# Fitting a nanobody to a charged site on a PilZ domain protein

How does a binder cover a surface where charged and oily side chains lie together? This site on a PilZ domain protein from Clostridium has an arginine-rich loop, acidic residues and hydrophobic patches. Burying a charge costs it water, so it needs a partner, while nonpolar surfaces need a close fit. Nothing here was measured: all structures and effects are predictions.

Target sequence: MDIEQASKKIYDINNLNLNNLIVGEKFYFIKENNISSEGQIVTKYDNCFAVSIFSGQPNYKPVAVNEKVQFIIATKSSAFNCSSQVLGCKIEDGFQLAVLSIPEIANTIERRRDPRLQIVTAVDYYNLPPSADYKTISQVPSLYFKKMKKTFTIDISKSGINIVTYKEDTPPKDGIISLFLEEKLDILASVIRTDFDEVSNNCKTAYEFKDIKKDKWDMLNKFISEKLKNQ

Starting nanobody: QVQLQESGGGSVQAGGSLRLSCVASGSISHISMMDWYRQAPGKQRELVAGIYRFGGAEYGDFVKGRFTISRDNAKNTVYLQMDSLKPEDTAVYYCAALQRRGEDFGISYWGHGTQVTVSS

Co-folded model of the target and the binder:
């Protein structure tokens, strides 16, 4: 972990209070470890703060007075998993406005600690059936490697990769990726998210590595380190 | 929520060995990384070792090959084998887990820590 990033994280934890909340920052309610509603900080008061929640969003769930809510506050450098009590709320013009008590910090939220290499290079991929649950790259049947589609990377890190993908009917869970450096690197990876880009009519799919052989991972790390030094 | 329970700390003479364990329980899906940190009195918390879900490992520079991190995915347990211990290794050792919430964010969970004391 970068010492500067670690120091900033520690500082943010020790200094979160109403003065550190920024009007306009995104605000994410959490239910059962999932983001349920997205909102925005709109006003700060002496002993509380107010958020707005667009009621038209797909997973909107209103909050109620006296409800104990969990949420993530994200800043450019940090994020915090917090709780508050809803002190008051109303619905007006398609938004729910909620006044929340001073946040109690439950956890810090780490930003990604691995630097990303922005690079466009050829890569093959195949998203496995959602029922597949292979644990190692060696367990993946060879028939899936024959189905791989050609594409290119957006960025790469020590633990993940973003690539351009085709739109799929069923949300993928895991996939296989072949990256071509000095030799072929086969990676079993879990899909983190897929975003459809209407402009390009393509998807951006972020993967987290699930399995990669050690010698291949060492080669990848060396490649990334050398390229980042030249940027 | 994720709960982390450390064990294996204690006192040892310089040159000795200890093996720390950390068991993760609760809502443990999407844990992308598990780490060991340490904090000596009057010092900032520092990374000792980390291990990705896929088994790749990283170490702090001060480790110099003396410590080994490993994990047993079936037991949801991460281990820190500490060999050739020095008095400078005296600290509270904390287990941490990073549970991914998106491409750029994860929630950090921390154990209560376990004391390691290395005598001259």
């Amino acid at each position: 972990m970068d010492i500067e990033q670690a120091s900033k994280k520690i500082y943010d934890i020790n200094n979160l209070n109403l003065n550190n909340l920024i009007v306009g920052e995104k605000f994410y309610f959490i239910k059962e470890n999932n983001i349920s509603s997205e909102g925005q900080i709109v006003t700060k008061y002496d002993n509380c703060f107010a958020v707005s929640i667009f009621s038209g969003q797909p997973n909107y769930k209103p909050v109620a007075v006296n409800e104990k809510v969990q949420f993530i506050i994200a800043t450019k450098s940090s994020a915090f998993n917090c709780s508050s009590q809803v002190l008051g709320c109303k619905i007006e013009d398609g938004f729910q406005l909620a006044v929340l008590s001073i946040p109690e910090i439950a956890n810090t939220i780490e930003r990604r600690r691995d630097p990303r290499l922005q690079i466009v290079t050829a890569v093959d991929y195949y998203n496995l059936p959602p029922s597949a649950d292979y644990k190692t790259i060696s367990q993946v049947p060879s028939l899936y490697f024959k189905k791989m589609k050609k594409t290119f990377t957006i960025d790469i890190s020590k633990s993940g990769i973003n690539i351009v993908t085709y739109k799929e009917d069923t949300p993928p869970k895991d996939g296989i990726i072949s990256l071509f450096l000095e030799e072929k690197l086969d990676i079993l990876a879990s899909v983190i998210r897929t975003d459809f880009d209407e402009v390009s009519n393509n998807c951006k799919t972020a993967y987290e590595f699930k399995d990669i052989k050690k010698d291949k991972w060492d080669m990848l790390n060396k490649f990334i380190s050398e390229k980042l030094k030249n940027q | 929520q994720v709960q982390l329970q450390e064990s294996g700390g204690g006192s040892v003479q310089a040159g000795g060995s200890l093996r720390l364990s950390c068991v993760a329980s609760g809502s443990i899906s999407h844990i992308s990384m598990m780490d060991w940190y340490r904090q000596a009195p009057g010092k900032q918390r520092e990374l000792v070792a980390g291990i990705y879900r896929f088994g790749g490992a990283e170490y702090g520079d001060f480790v110099k090959g003396r410590f080994t991190i490993s994990r047993d995915n079936a037991k949801n347990t991460v281990y820190l084998q500490m060999d050739s211990l020095k008095p400078e290794d005296t600290a509270v050792y904390y287990c941490a887990a990073l549970q991914r919430r998106g491409e750029d964010f994860g929630i950090s969970y921390w154990g209560h820590g376990t004391q390691v004391t290395v005598s001259s």

Residues are numbered sequentially along each chain, without an antibody numbering scheme. At the start, the binder's CDR1 meets target R113, CDR2 lies against target S159 and W217, and CDR3 runs along the target loop from I109 to R116. Each trial mutates the running best and is compared with it.

## The charged loop and its surroundings

Trial 1 makes E58D in CDR2, with no predicted change in binding. Binder E58 forms salt bridges with target R113 and K158. The shorter aspartate keeps K158, loses R113 and sits near the like charge of target D114. Binder E103 meanwhile pairs with target R193, which may compensate. The starting design remains the running best.

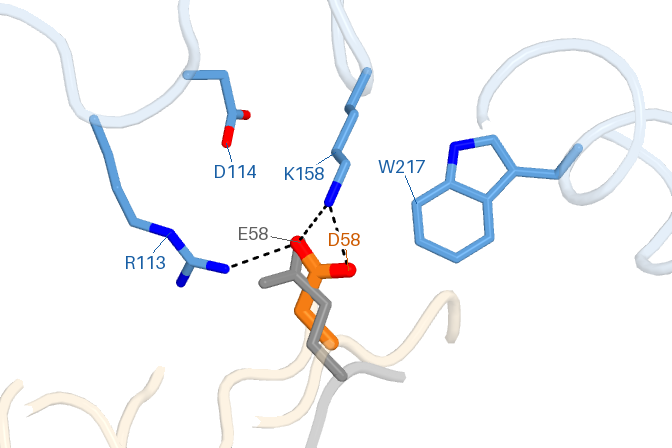
E58D beside target R113, D114, K158 and W217, with the old side chain in gray, the new one in orange and target residues in blue. Only one of the repeated predictions is pictured each time, with dashes for its possible hydrogen bonds; the discussion ignores those that don't recur across predictions.

In trial 2, S108G in CDR3 leaves predicted binding about the same. The serine makes a backbone hydrogen bond with target T108 and rests against target E110. Glycine holds no steady contact, and binder G106 loses its backbone bond to E110 as well. These contacts appear dispensable, but the mutation is not kept.

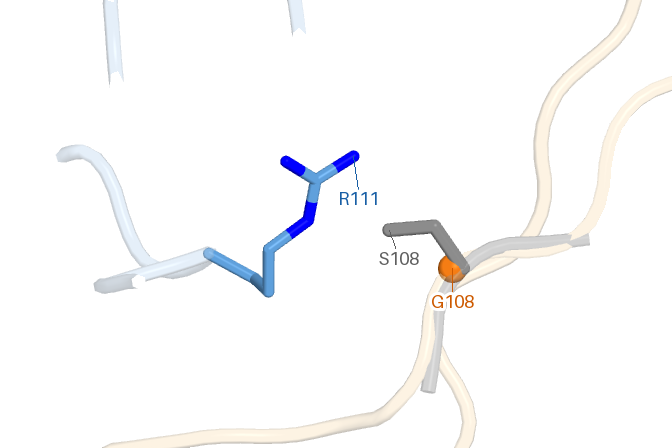
S108G near target R111, with the old binder superimposed on the new pose.

Trial 3 combines G56Y in CDR2 with R101K and G106S in CDR3, and is predicted neither to boost nor to diminish binding. Binder G56 only grazes target W217, whereas tyrosine lies against target I212, K213, K214 and W217 and hydrogen-bonds to the backbone there. Lysine at 101 retains a hydrogen bond to target N33 and reaches target I30 and I72. Serine at 106 keeps glycine's backbone bond to target E110. The added contact brings no net gain, and all three mutations are dropped.

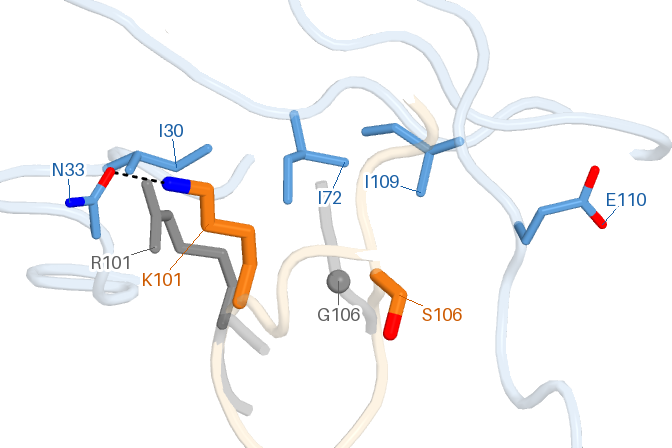
R101K and G106S with target I30, N33, I72, I109 and E110.

Trial 4 introduces E103D in CDR3, and predicted binding holds steady. The glutamate pairs with target R116 and hydrogen-bonds to target N162, but lies near the acidic target D155. Aspartate instead touches target I192 and pairs with target R193. With several arginines nearby, an acid can apparently trade partners at little cost. E103 stays.

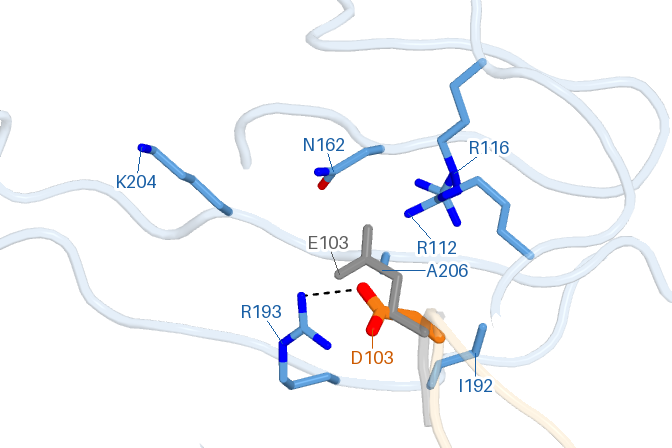
E103D among target R112, R116, N162, I192, R193, K204 and A206.

## CDR3 and the neighboring strands

With G102Q, trial 5 has no appreciable predicted effect on binding. Glycine scarcely meets target I192, while glutamine lies against target Y28 and I35. The pose shifts, and binder F105 and R101 lose their contact with target R111 and hydrogen bond to target N33, respectively. Gains and losses may cancel, and glycine is retained.

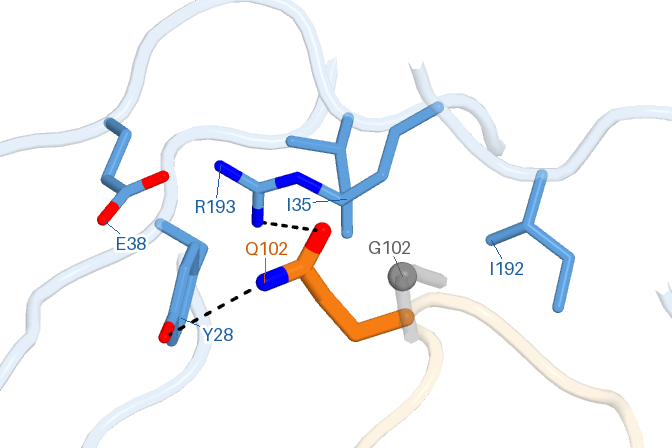
G102Q with target Y28, I35, E38, I192 and R193.

Trial 6 makes G106Y, which is predicted to boost binding. Glycine offers only a backbone bond to target E110. Tyrosine gives that up and settles against target I72, A79, I109 and R111. Its ring probably helps by covering nonpolar surface that glycine, or the serine tried earlier, is too small to reach. The pose also shifts, bringing binder D35, E58 and L98 against target R112, so the benefit may extend beyond the ring. This design becomes the running best.

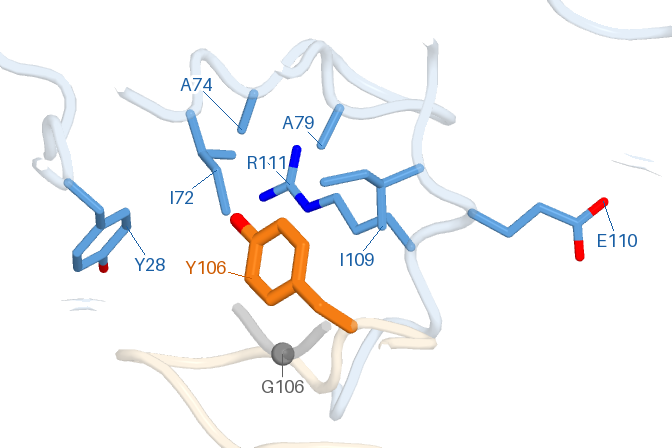
G106Y with target Y28, I72, A74, A79, I109, E110 and R111.

## The surface around target W217

In trial 7, F54Y in CDR2 is predicted to impair binding. The phenylalanine nestles among target S159, F209, I212 and W217. Tyrosine loses S159 but gains hydrogen bonds to W217 and the backbone of target K158. These may not repay the cost of taking a hydroxyl out of water and fitting it into a largely hydrophobic site. F54 stays.

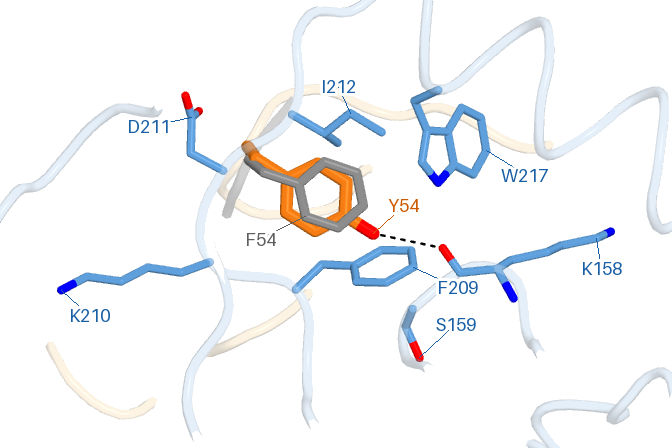
F54Y among target K158, S159, F209, K210, D211, I212 and W217.

Trial 8 makes Y52P, also in CDR2, and is predicted to diminish binding sharply. The tyrosine rests on target S159 and W217, but with proline the complex has no reliable pose, so there are no new contacts to interpret. Proline removes the aromatic ring and constrains the backbone, and either could unsettle CDR2. The running best keeps Y52.

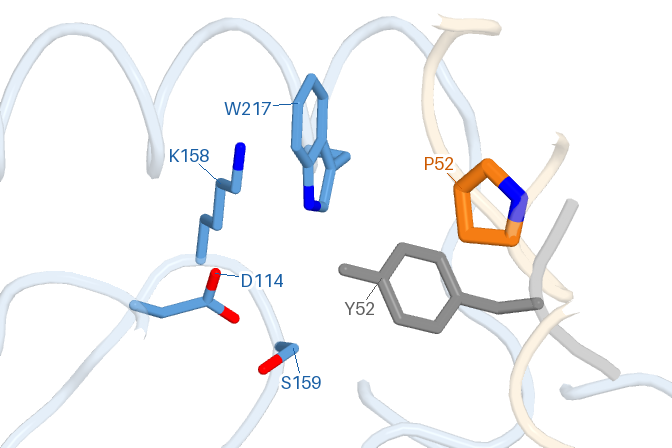
Y52P near target D114, K158, S159 and W217.

Trial 9 brings together G56F, Y106F and I107L, with predicted binding essentially unchanged. Like tyrosine before it, phenylalanine at 56 covers target I212 through K214 and W217, which glycine hardly reaches. In a shifted pose, F106 leaves the patch that Y106 occupies, touches target R112 and takes over binder I107's backbone bond to target E110. L107 moves to target N81 and I109. The individual effects cannot be separated, and none of these mutations is carried forward.

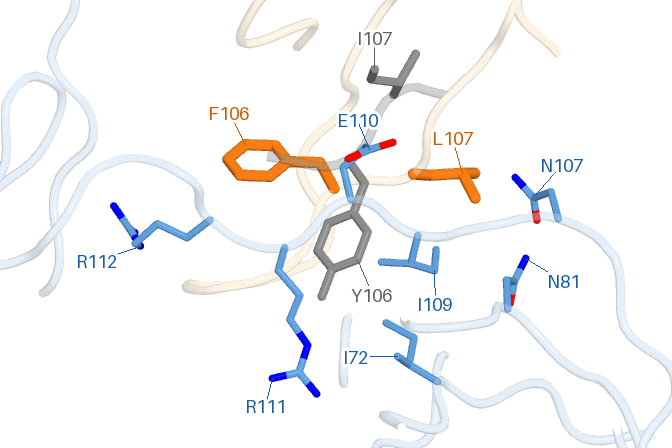
Y106F and I107L with target I72, N81, N107, I109, E110, R111 and R112.

## Where nonpolar and charged patches meet

Trial 10 places R101I in CDR3 and is predicted to improve binding. By now binder R101 has lost its hydrogen bonding to the side chain of target N33 and lies against target Y28 and I35. Isoleucine keeps both neighbors and adds target I72. A branched hydrocarbon plausibly suits this patch better than a side chain ending in a charge. R101I joins G106Y in the running best.

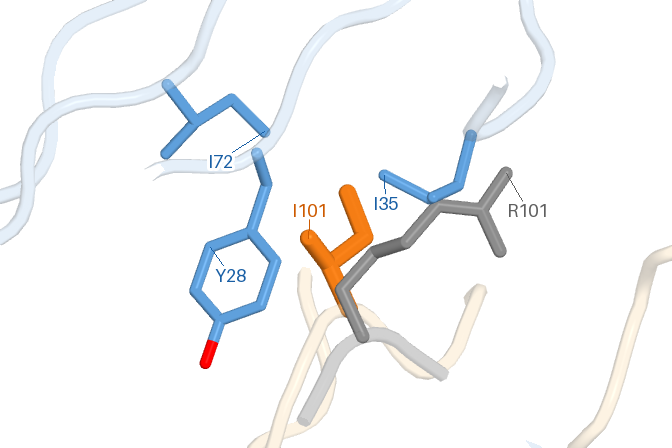
R101I against target Y28, I35 and I72.

In trial 11, A57I and E58D in CDR2, together with D104E in CDR3, are predicted to boost binding. Isoleucine at 57, like alanine, only brushes target W217. D58 preserves the salt bridges to target R112 and K158, although it approaches target D114. The longer acid at 104 gives up a hydrogen bond to the D114 backbone and forms a salt bridge with target R111. Elsewhere, binder Y52 hydrogen-bonds to D114 and binder L47 meets R112. The new charge pair is a plausible contributor, but no mutation can be credited alone, and E58D was neutral in the earlier background. All three enter the running best.

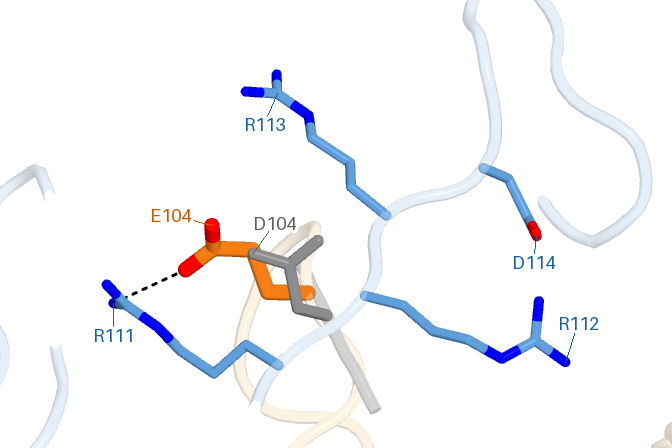
D104E beside target R111, R112, R113 and D114.

Trial 12 combines D35G in CDR1 with Y52F and I101K, and is predicted to impair binding severely. Beforehand, binder D35 pairs with target R112, Y52 hydrogen-bonds to target D114, and I101 lies on target Y28 and I35. Afterward, no dependable pose emerges. The mutations remove an acid, remove a hydroxyl and put a charge on a nonpolar patch, and any of these could contribute. The running best is unchanged.

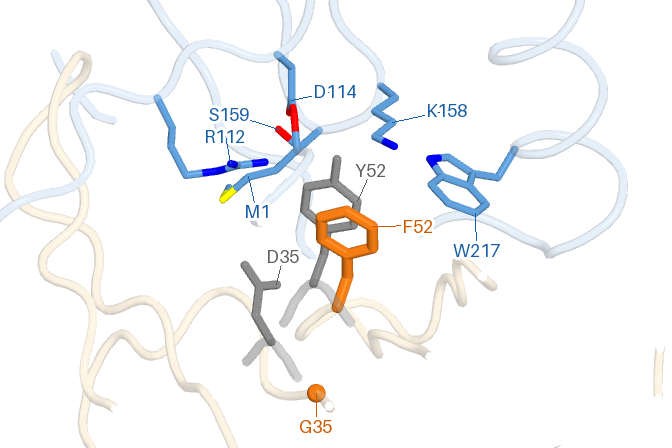
Y52F and D35G with target M1, R112, D114, K158, S159 and W217.

## The rim and core of the interface

Y109H in CDR3, the mutation in trial 13, makes little difference to predicted binding. Tyrosine only skims target N33, and histidine has no persistent target contact. The position seems too peripheral for this exchange to matter, and Y109 stays.

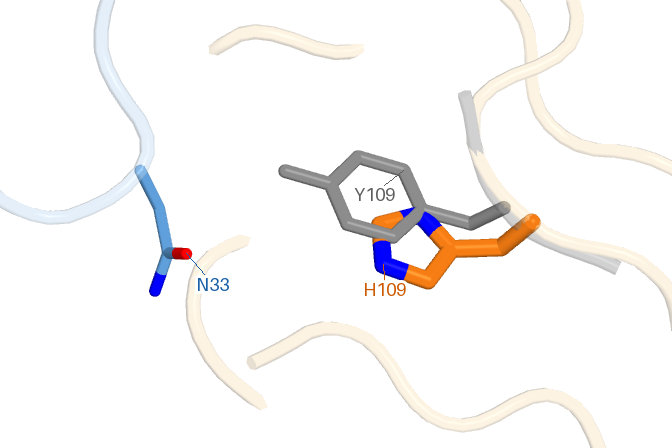
Y109H near target N33.

Trial 14 makes Y52F, I57L and Y106G, which together are predicted to diminish binding. F52 touches target K158, S159 and W217 but cannot make tyrosine's hydrogen bond to target D114. Leucine at 57 remains as marginal as isoleucine. Y106 covers target A79, I109 and R111 and hydrogen-bonds to R111, whereas glycine hardly engages the loop. The pose shifts, and binder M33 and L47 leave target R112. Losing the ring at 106 fits the result of trial 6, though Y52F may share responsibility. The mutations are discarded.

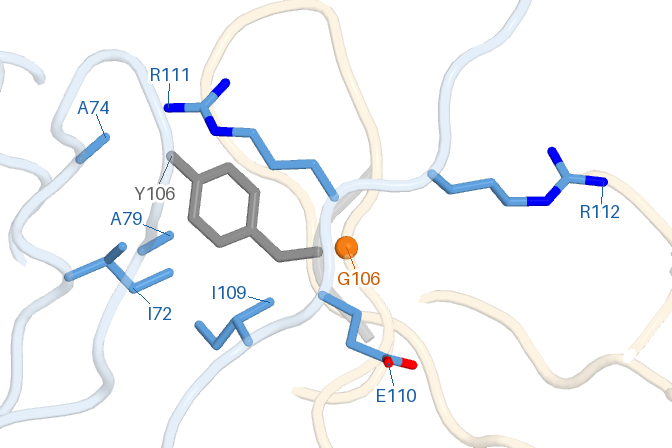
Y106G with target I72, A74, A79, I109, E110, R111 and R112.

## What this target wants from a binder

The best design comes from trial 11 and carries A57I, E58D, R101I, D104E and G106Y. Its modelled interface is confident, and the combination is predicted to improve binding greatly over the start.

Final nanobody: QVQLQESGGGSVQAGGSLRLSCVASGSISHISMMDWYRQAPGKQRELVAGIYRFGGIDYGDFVKGRFTISRDNAKNTVYLQMDSLKPEDTAVYYCAALQRIGEEFYISYWGHGTQVTVSS

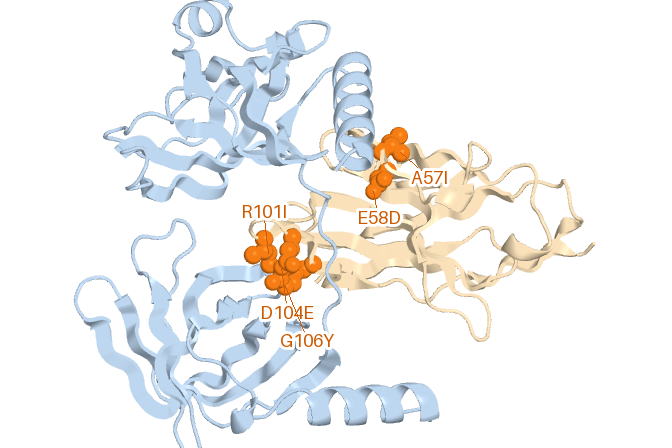
The whole final complex, with the target in pale blue, the binder in pale orange and side chains that differ from the start as orange spheres.

The predictions favor acids facing the target's arginine-rich loop. Binder D35 and D58 pair with target R112, E104 with R111, and E103 with R113 and R193. Binder R100 supplies the opposite charge for target E208. These pairings come from the modelled structure and are not each tested alone.

The clearest predicted gains come from covering nonpolar surface, with tyrosine at binder 106 against target A79, I109 and R111, and isoleucine at 101 against target Y28 and I35. In CDR2, the predictions favor phenylalanine at 54 beside target F209, I212 and W217, and tyrosine at 52, where it can hydrogen-bond to target D114.

They argue against proline at binder 52, a hydroxyl on the ring at 54, and a return to glycine at 106 or arginine at 101. Removing the acid at 35 looks risky, though it is tested only alongside other mutations. Added bulk at 56 or 102 shows no net benefit in the designs tried, so extra contacts alone do not make a design better.